Substitutions in a nanobody designed against a molybdopterin synthase sulfur carrier subunit

The target was the molybdopterin synthase sulfur carrier subunit from a Thermoproteota archaeon.

Target sequence: MPLVKVKLYMSFREIAGSEEISLYLPDGATVADMLEEISKELPELGRRIEKEDYILMKGGRWPKPHEKLSEGDEFALFPPVGGGSPEVL

Starting nanobody, numbered sequentially along the chain: DVQLQESGGGLVQAGGSLRLSCAASGSLSDFFTVGWWRQAPGKEREFVARIVSGRTTHLADSVKGRFTISIDSAENTLALQMNRLKPEDTAVYYCFAKLYSKYWGQGTQVTVSS

Structure prediction before any mutation:
């Protein structure tokens, strides 16, 4: 079962009450499965994810939903920034 | 950048059907979410249907049993089949995709007359 770490930023830290969360996921689990697990464990953050009000990164890149998780993977999860009503960001 | 273009809107009698399509410039299978939202005059944009990670379908309660959402992988299009249409379904329908950010189409008008 890979152990993955998700660092939280900005208001997501306040929502979660933590600067990071650690997740064990089944072998073969994907990035999409990770987001689903976050939503189950942290329902308030899950509501932001469900509204598509988040940015997810793995290192310096944007992971794809079907990408499989590996032991020790680290992600960053934060709210969209830029103000106003930018539907693109 | 992702570009989305809707088609298939129009005027239809209550009880009728329409099929909306959305063409995308990127592979729809690469998105965390693809779907349809709508906005009636004077109202906020509301959720209609989505497919999460190419697998899990969600529909708003108001359209369950009447609307079906699907992806045509060969054509790289997102479709919304709308059956048994009601006047309250009248709205501009927007194609939506989420990758690292949110992308919206320009919208297509659906008008259901009584």
């Amino acid at each position: 079962m890979p152990l993955v770490k998700v660092k939280l930023y900005m208001s997501f830290r306040e929502i979660a009450g933590s600067e990071e969360i650690s997740l064990y996921l089944p072998d073969g689990a994907t990035v999409a499965d990770m987001l689903e697990e976050i939503s189950k464990e942290l329902p308030e953050l899950g509501r932001r994810i469900e509204k598509e009000d988040y940015i997810l990164m793995k290192g310096g890149r944007w992971p794809k939903p079907h990408e499989k998780l590996s032991e020790g993977d680290e992600f960053a999860l934060f709210p969209p920034v830029g103000g106003g009503s930018p539907e693109v960001l | 950048d992702v570009q989305l273009q809707e088609s298939g809107g129009g005027l239809v009698q209550a009880g009728g059907s329409l099929r909306l399509s959305c063409a995308a410039s990127g592979s729809l299978s690469d998105f965390f979410t693809v779907g349809w939202w709508r906005q009636a005059p004077g109202k906020e944009r509301e959720f209609v249907a989505r497919i999460v990670s190419g697998r899990t379908t969600h529909l708003a309660d108001s359209v369950k049993g009447r609307f079906t959402i699907s992806i045509d992988s060969a054509e790289n299009t997102l479709a919304l089949q709308m059956n048994r249409l009601k006047p309250e379904d009248t709205a501009v329908y927007y194609c939506f995709a989420k990758l690292y950010s949110k992308y919206w189409g320009q919208g297509t008008q659906v008008t259901v007359s009584s």

All structures and binding effects were computed rather than measured, and may be mistaken.

(1) Y100F+Y103Q reduced predicted binding relative to the starting design, the initial baseline. In the binder's CDR3, Y100 had rested against target W62, while Y103 had no stable contact. The candidate could not be placed reliably on the target, so it was unclear whether the missing hydroxyl at 100 or the missing ring at 103 mattered more.

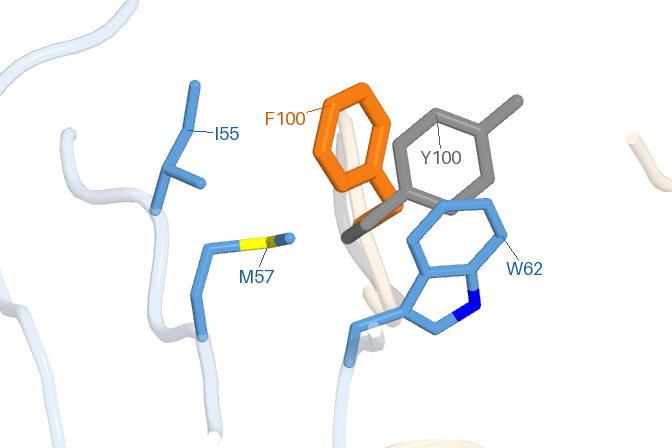
Y100F is shown near target I55, M57 and W62, with the old side chain gray, the new one orange and target residues blue. In every panel, a dashed line is a polar contact in that particular model; the text counts only contacts that most of the models share.

(2) R55F+Y103M came out behind in the prediction. Binder R55, in CDR2, had formed a salt bridge with D33 on a target helix, which neutral phenylalanine cannot do. That was a plausible cost, but the candidate's binding geometry was uncertain and Y103M may have contributed.

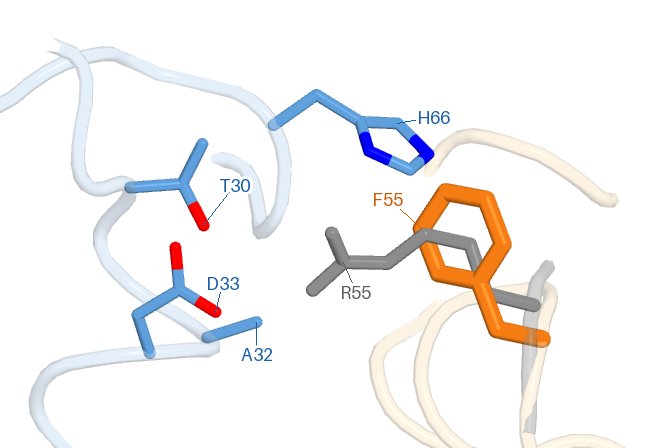
R55F is shown near target A32, D33 and H66.

(3) Y100P was computed to be unfavorable, and gave no dependable pose. Proline removed the aromatic ring that had lain against target W62, and it also restricts the backbone. Either effect could have unsettled CDR3.

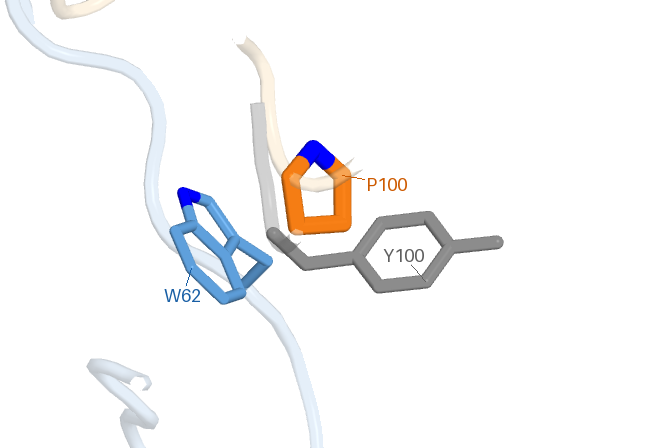
Y100P is shown beside target W62.

(4) F32Y+Y103N was inferior by the score. Binder F32, in CDR1, had nestled among target V31, L35, P63, K64 and P65, a largely nonpolar patch. Tyrosine added a hydroxyl there, while asparagine replaced an aromatic residue outside the stable interface. Without a trustworthy model of the complex, the effects could not be separated.

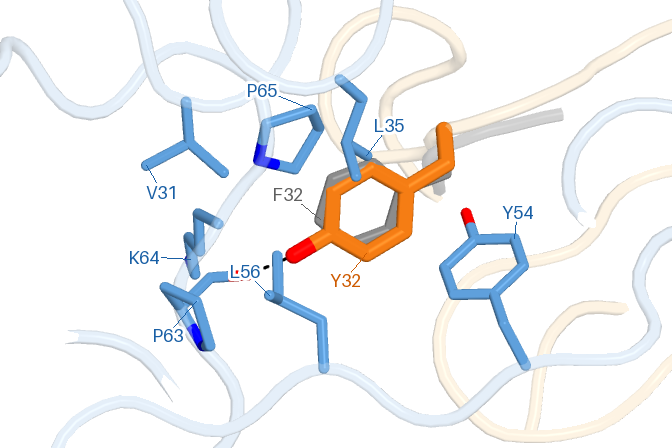
F32Y is shown among target V31, L35, P63, K64 and P65.

(5) K98Y+K102I was predicted to diminish binding. Both CDR3 lysines had lain against target E52. K98 also touched target Y54 and hydrogen-bonded to its backbone, while K102 paired with target D53. The candidate's pose was unresolved, but removing positive charge beside this acidic loop was a likely cause of the decline.

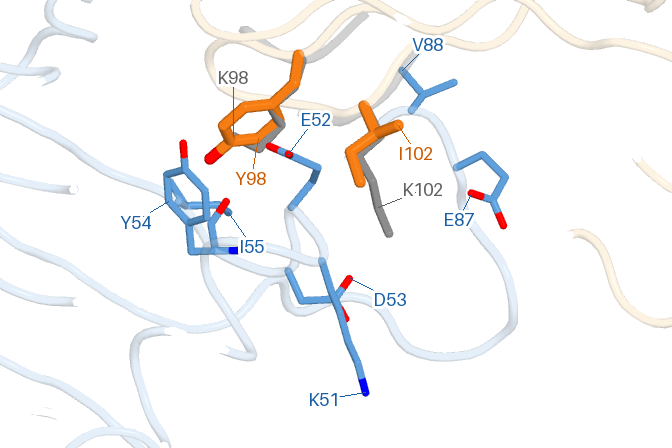
K98Y+K102I is overlaid on the earlier design's pose, near target E52, D53 and Y54.

(6) With K98P alone, predicted binding was reduced and the nanobody's placement became uncertain. Proline can neither reach along target E52 as lysine did nor donate a hydrogen bond to the Y54 backbone. It may also have distorted CDR3.

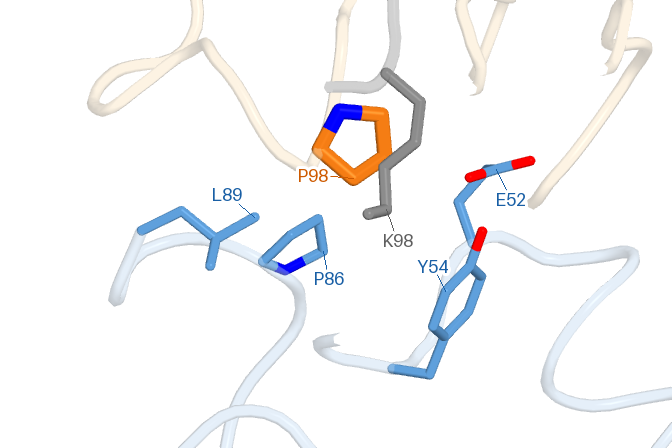
K98P is shown near target E52 and Y54.

(7) H58K improved predicted binding. The CDR2 histidine had made no persistent contact, whereas the longer, positively charged lysine formed a salt bridge with target E50. That helical glutamate already paired with binder R50, so the gain probably came from further complementing its charge. This candidate became the baseline.

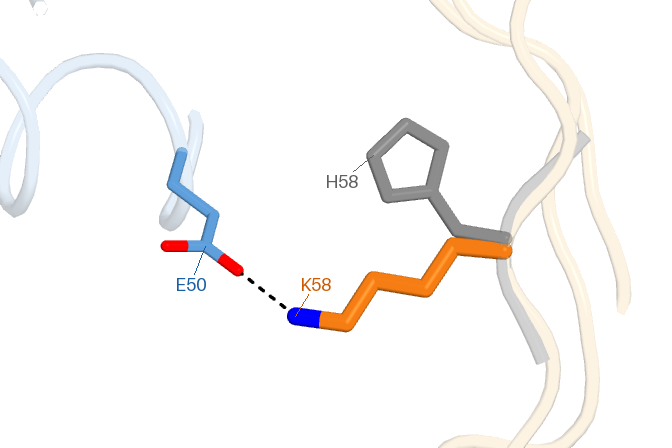
H58K is shown beside target E50.

(8) F32Y alone left predicted binding essentially unchanged. Tyrosine kept the packing against target V31, L35, K64 and P65, and exchanged packing on P63 for a hydrogen bond to its backbone. The patch thus accommodated a hydroxyl without evident benefit, and the baseline retained F32.

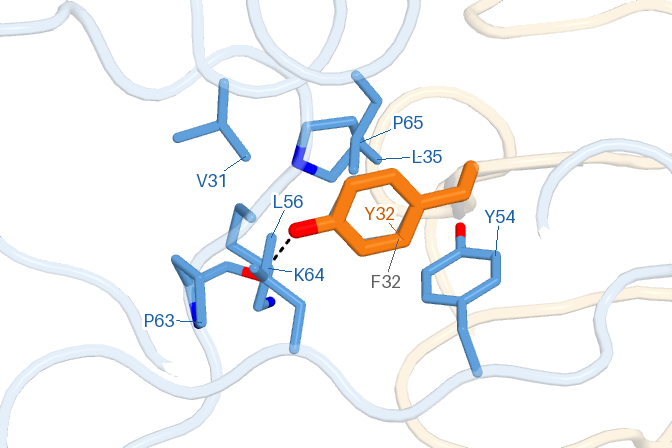
F32Y is shown with target V31, L35, P63, K64 and P65.

(9) L99F came out far behind in the prediction, with no credible pose. Binder L99 had no lasting contact with the target, so the contacts did not explain the result. A bulkier ring between K98 and Y100 might have disturbed how CDR3 presented those residues.

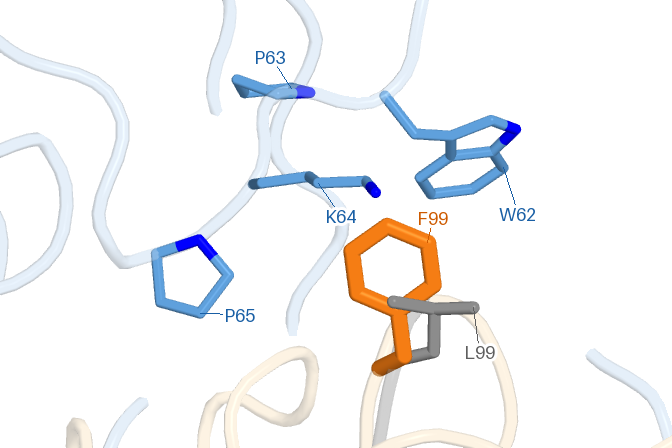
L99F is shown near target W62, P63, K64 and P65.

(10) S29P+R50K was predicted to boost binding greatly. In CDR1, S29 had only grazed target P65 and H66, whereas P29 hydrogen-bonded to H66 through its backbone. In CDR2, binder R50 had paired with target E50. Lysine kept that salt bridge and added both a hydrogen bond to the E50 backbone and a salt bridge to target E52. A stiffer CDR1 and a better-placed charge could each have helped, and both substitutions entered the baseline.

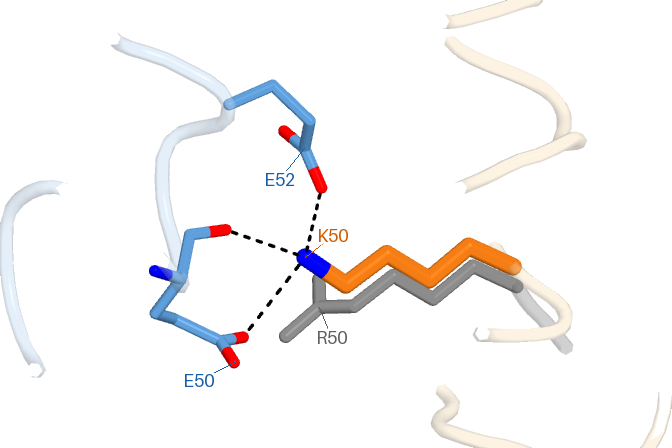
R50K is shown with target E50 and E52.

(11) K58H+Y100F was computed to be strongly unfavorable. Restoring histidine removed the lysine that lay against target E50 and paired with it, while phenylalanine removed a hydroxyl from the ring contacting target W62. No reliable complex emerged. The earlier gain from H58K suggested that its reversal was partly responsible, although Y100F could have added to the loss.

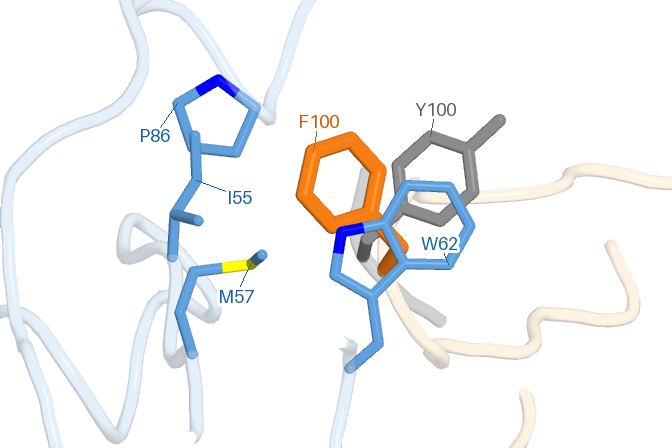
Y100F is shown near target I55, M57, W62 and P86.

(12) S53K+T56P sharply reduced predicted binding and left the pose in doubt. In the binder's CDR2, S53 had brushed target A32, P65 and H66, and T56 had no regular contact. Lysine may have been too large for its site, or proline may have bent the loop next to binder R55. The sparse contacts supported no firmer explanation.

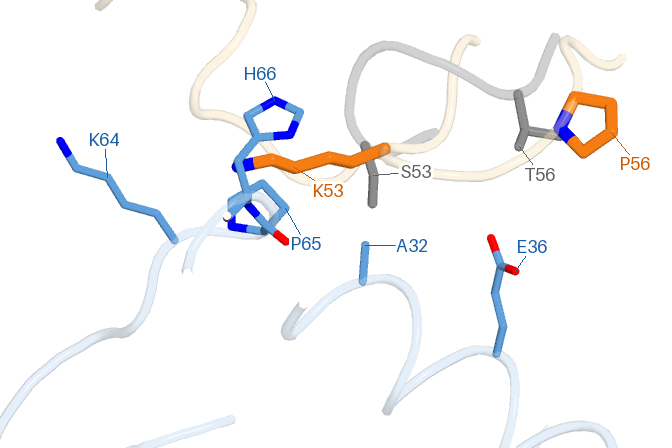
S53K+T56P is overlaid on the earlier design's pose, near target A32, P65 and H66.

(13) K50R+Y100F was far inferior by the score, and its docking was unreliable. Binder K50 had engaged both target E50 and E52, whereas arginine in the starting design had paired only with E50. The compact lysine amine may fit this site better than a broad guanidinium group, but the accompanying change at the W62 contact prevented a clean attribution.

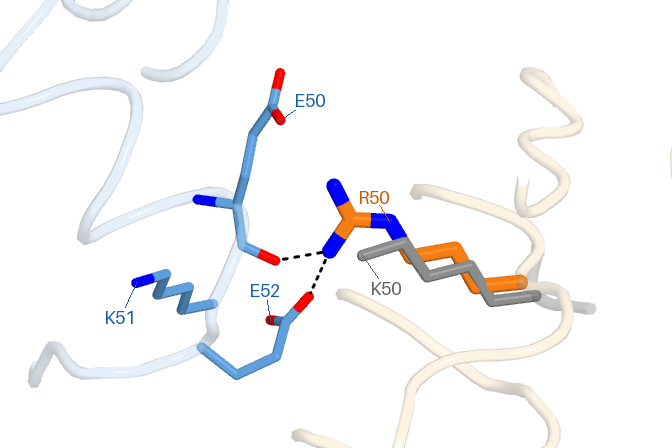
K50R is shown near target E50, K51 and E52.

(14) F31W+K102I was predicted to diminish binding severely. Binder F31, in CDR1, had only skimmed target P65, and tryptophan added bulk there. Isoleucine at 102 could not reproduce the lysine's salt bridge to target D53. Crowding and lost charge were both possible causes, since the candidate adopted no well-defined pose.

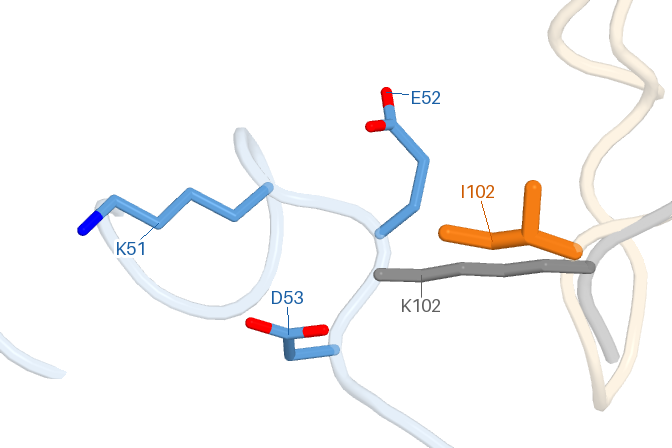
K102I is overlaid on the earlier design's pose, near target K51, E52 and D53.

(15) K98P, made on the updated baseline, fell far behind in the prediction. The lysine had still contacted target E52 and Y54, and proline again yielded no convincing complex. The gains in CDR1 and CDR2 apparently could not offset the missing side chain or the constrained CDR3 backbone.

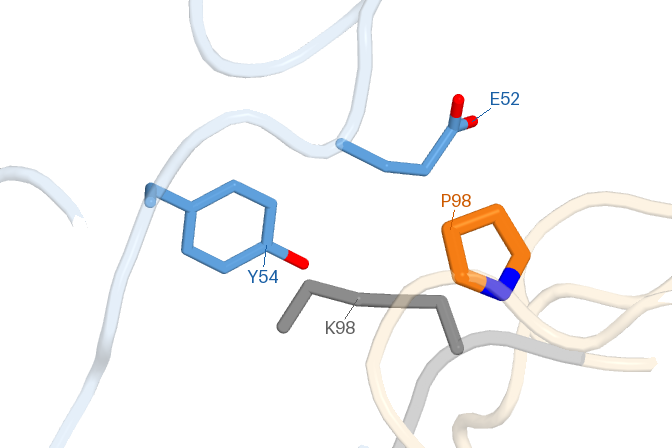
K98P is overlaid on the earlier design's pose, beside target E52 and Y54.

(16) For T33Y+K102V, predicted binding was greatly reduced and the orientation was indeterminate. Binder T33, in CDR1, had fitted against target E52 and hydrogen-bonded to it, and tyrosine may have been too long to do the same. Valine at 102 meanwhile removed the charge that paired with target D53. Both substitutions altered the surroundings of the same acidic loop, and neither could be singled out.

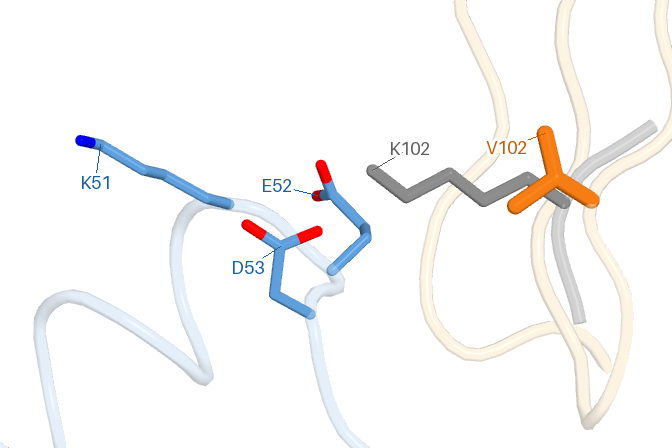
K102V is overlaid on the earlier design's pose, near target K51, E52 and D53.

(17) F32Y, now alongside binder P29 and K50, came out ahead in the prediction and was adopted into the baseline. Tyrosine again packed against target V31, L35, K64 and P65 and hydrogen-bonded to the P63 backbone. These were the same contacts as in candidate 8, so they did not explain the different outcome. The neighboring proline may have positioned CDR1 to make better use of the hydroxyl.

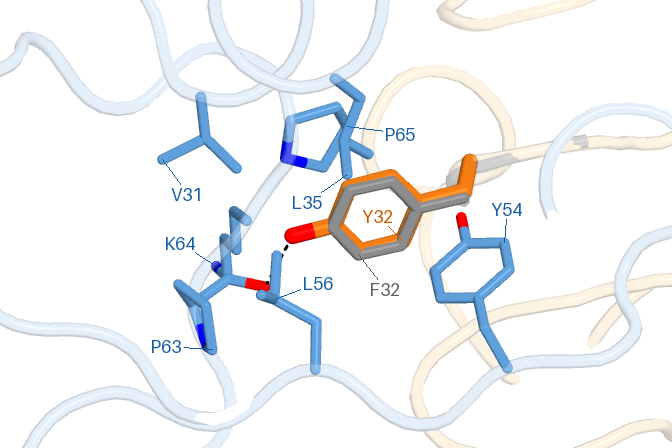
F32Y is shown within the patch formed by target V31, L35, P63, K64 and P65.

(18) T33S+R55T was computed to be highly unfavorable. Serine preserved both the hydrogen bond and the packing with target E52. Binder R55 had formed salt bridges with target D33 and E36, but the short, neutral threonine made no sustained contact. Binder D30 also lost its packing and salt bridge with target K64. This pattern pointed to R55T as the likelier cause, although T33S was not tested alone.

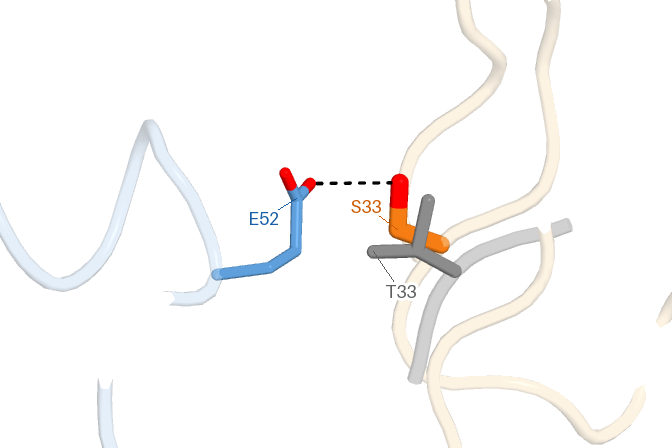
T33S is shown beside target E52.

Candidate 17 was the best design overall. It carried S29P+F32Y+R50K+H58K, was far superior to the starting design by the score, and had a confidently modelled interface.

Final nanobody: DVQLQESGGGLVQAGGSLRLSCAASGSLPDFYTVGWWRQAPGKEREFVAKIVSGRTTKLADSVKGRFTISIDSAENTLALQMNRLKPEDTAVYYCFAKLYSKYWGQGTQVTVSS

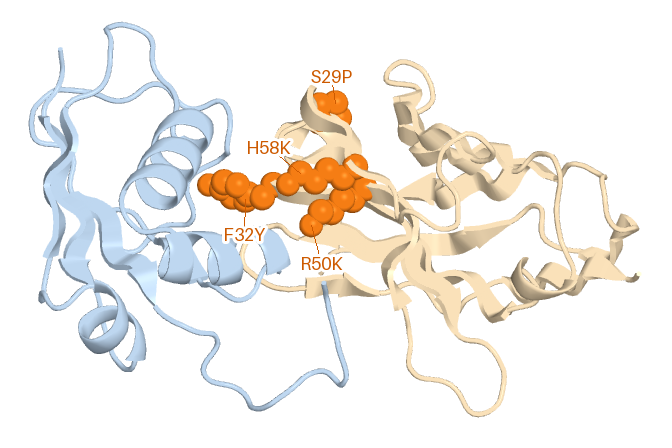
The final complex is shown with the target pale blue, the binder pale orange and side chains that differ from the start as orange spheres.

Taken together, the predictions favored positive charge facing the target's acidic residues. Binder K50 and K58 served target E50, while K50, K98 and K102 gathered around target E52. K98 also bonded to the target's Y54 backbone, and K102 paired with target D53. Binder R55 engaged the helical target residues D33 and E36. Among these charges, only positions 58 and 98 were varied in isolation. Small, hydroxyl-bearing T33 and aromatic F96 completed the binder's surface around E52.

The neighboring part of the target favored aromatic side chains. Binder position 32 needed a ring against target V31, L35, K64 and P65, with tyrosine preferred once P29 and K50 were present. Binder Y100 covered target W62, and binder K102 and framework W104 rested on target V88. The target's K64 and H66 were met by acidic binder D30, next to the proline at 29.

The predictions argued against proline at binder positions 98 and 100 and against phenylalanine at 99. Every candidate that neutralized R55, K58, K98 or K102 also fell behind. Replacing Y100 with phenylalanine, replacing Y103, enlarging residues 31, 33 or 53, and placing proline at 56 warranted caution, although each was examined only alongside another substitution.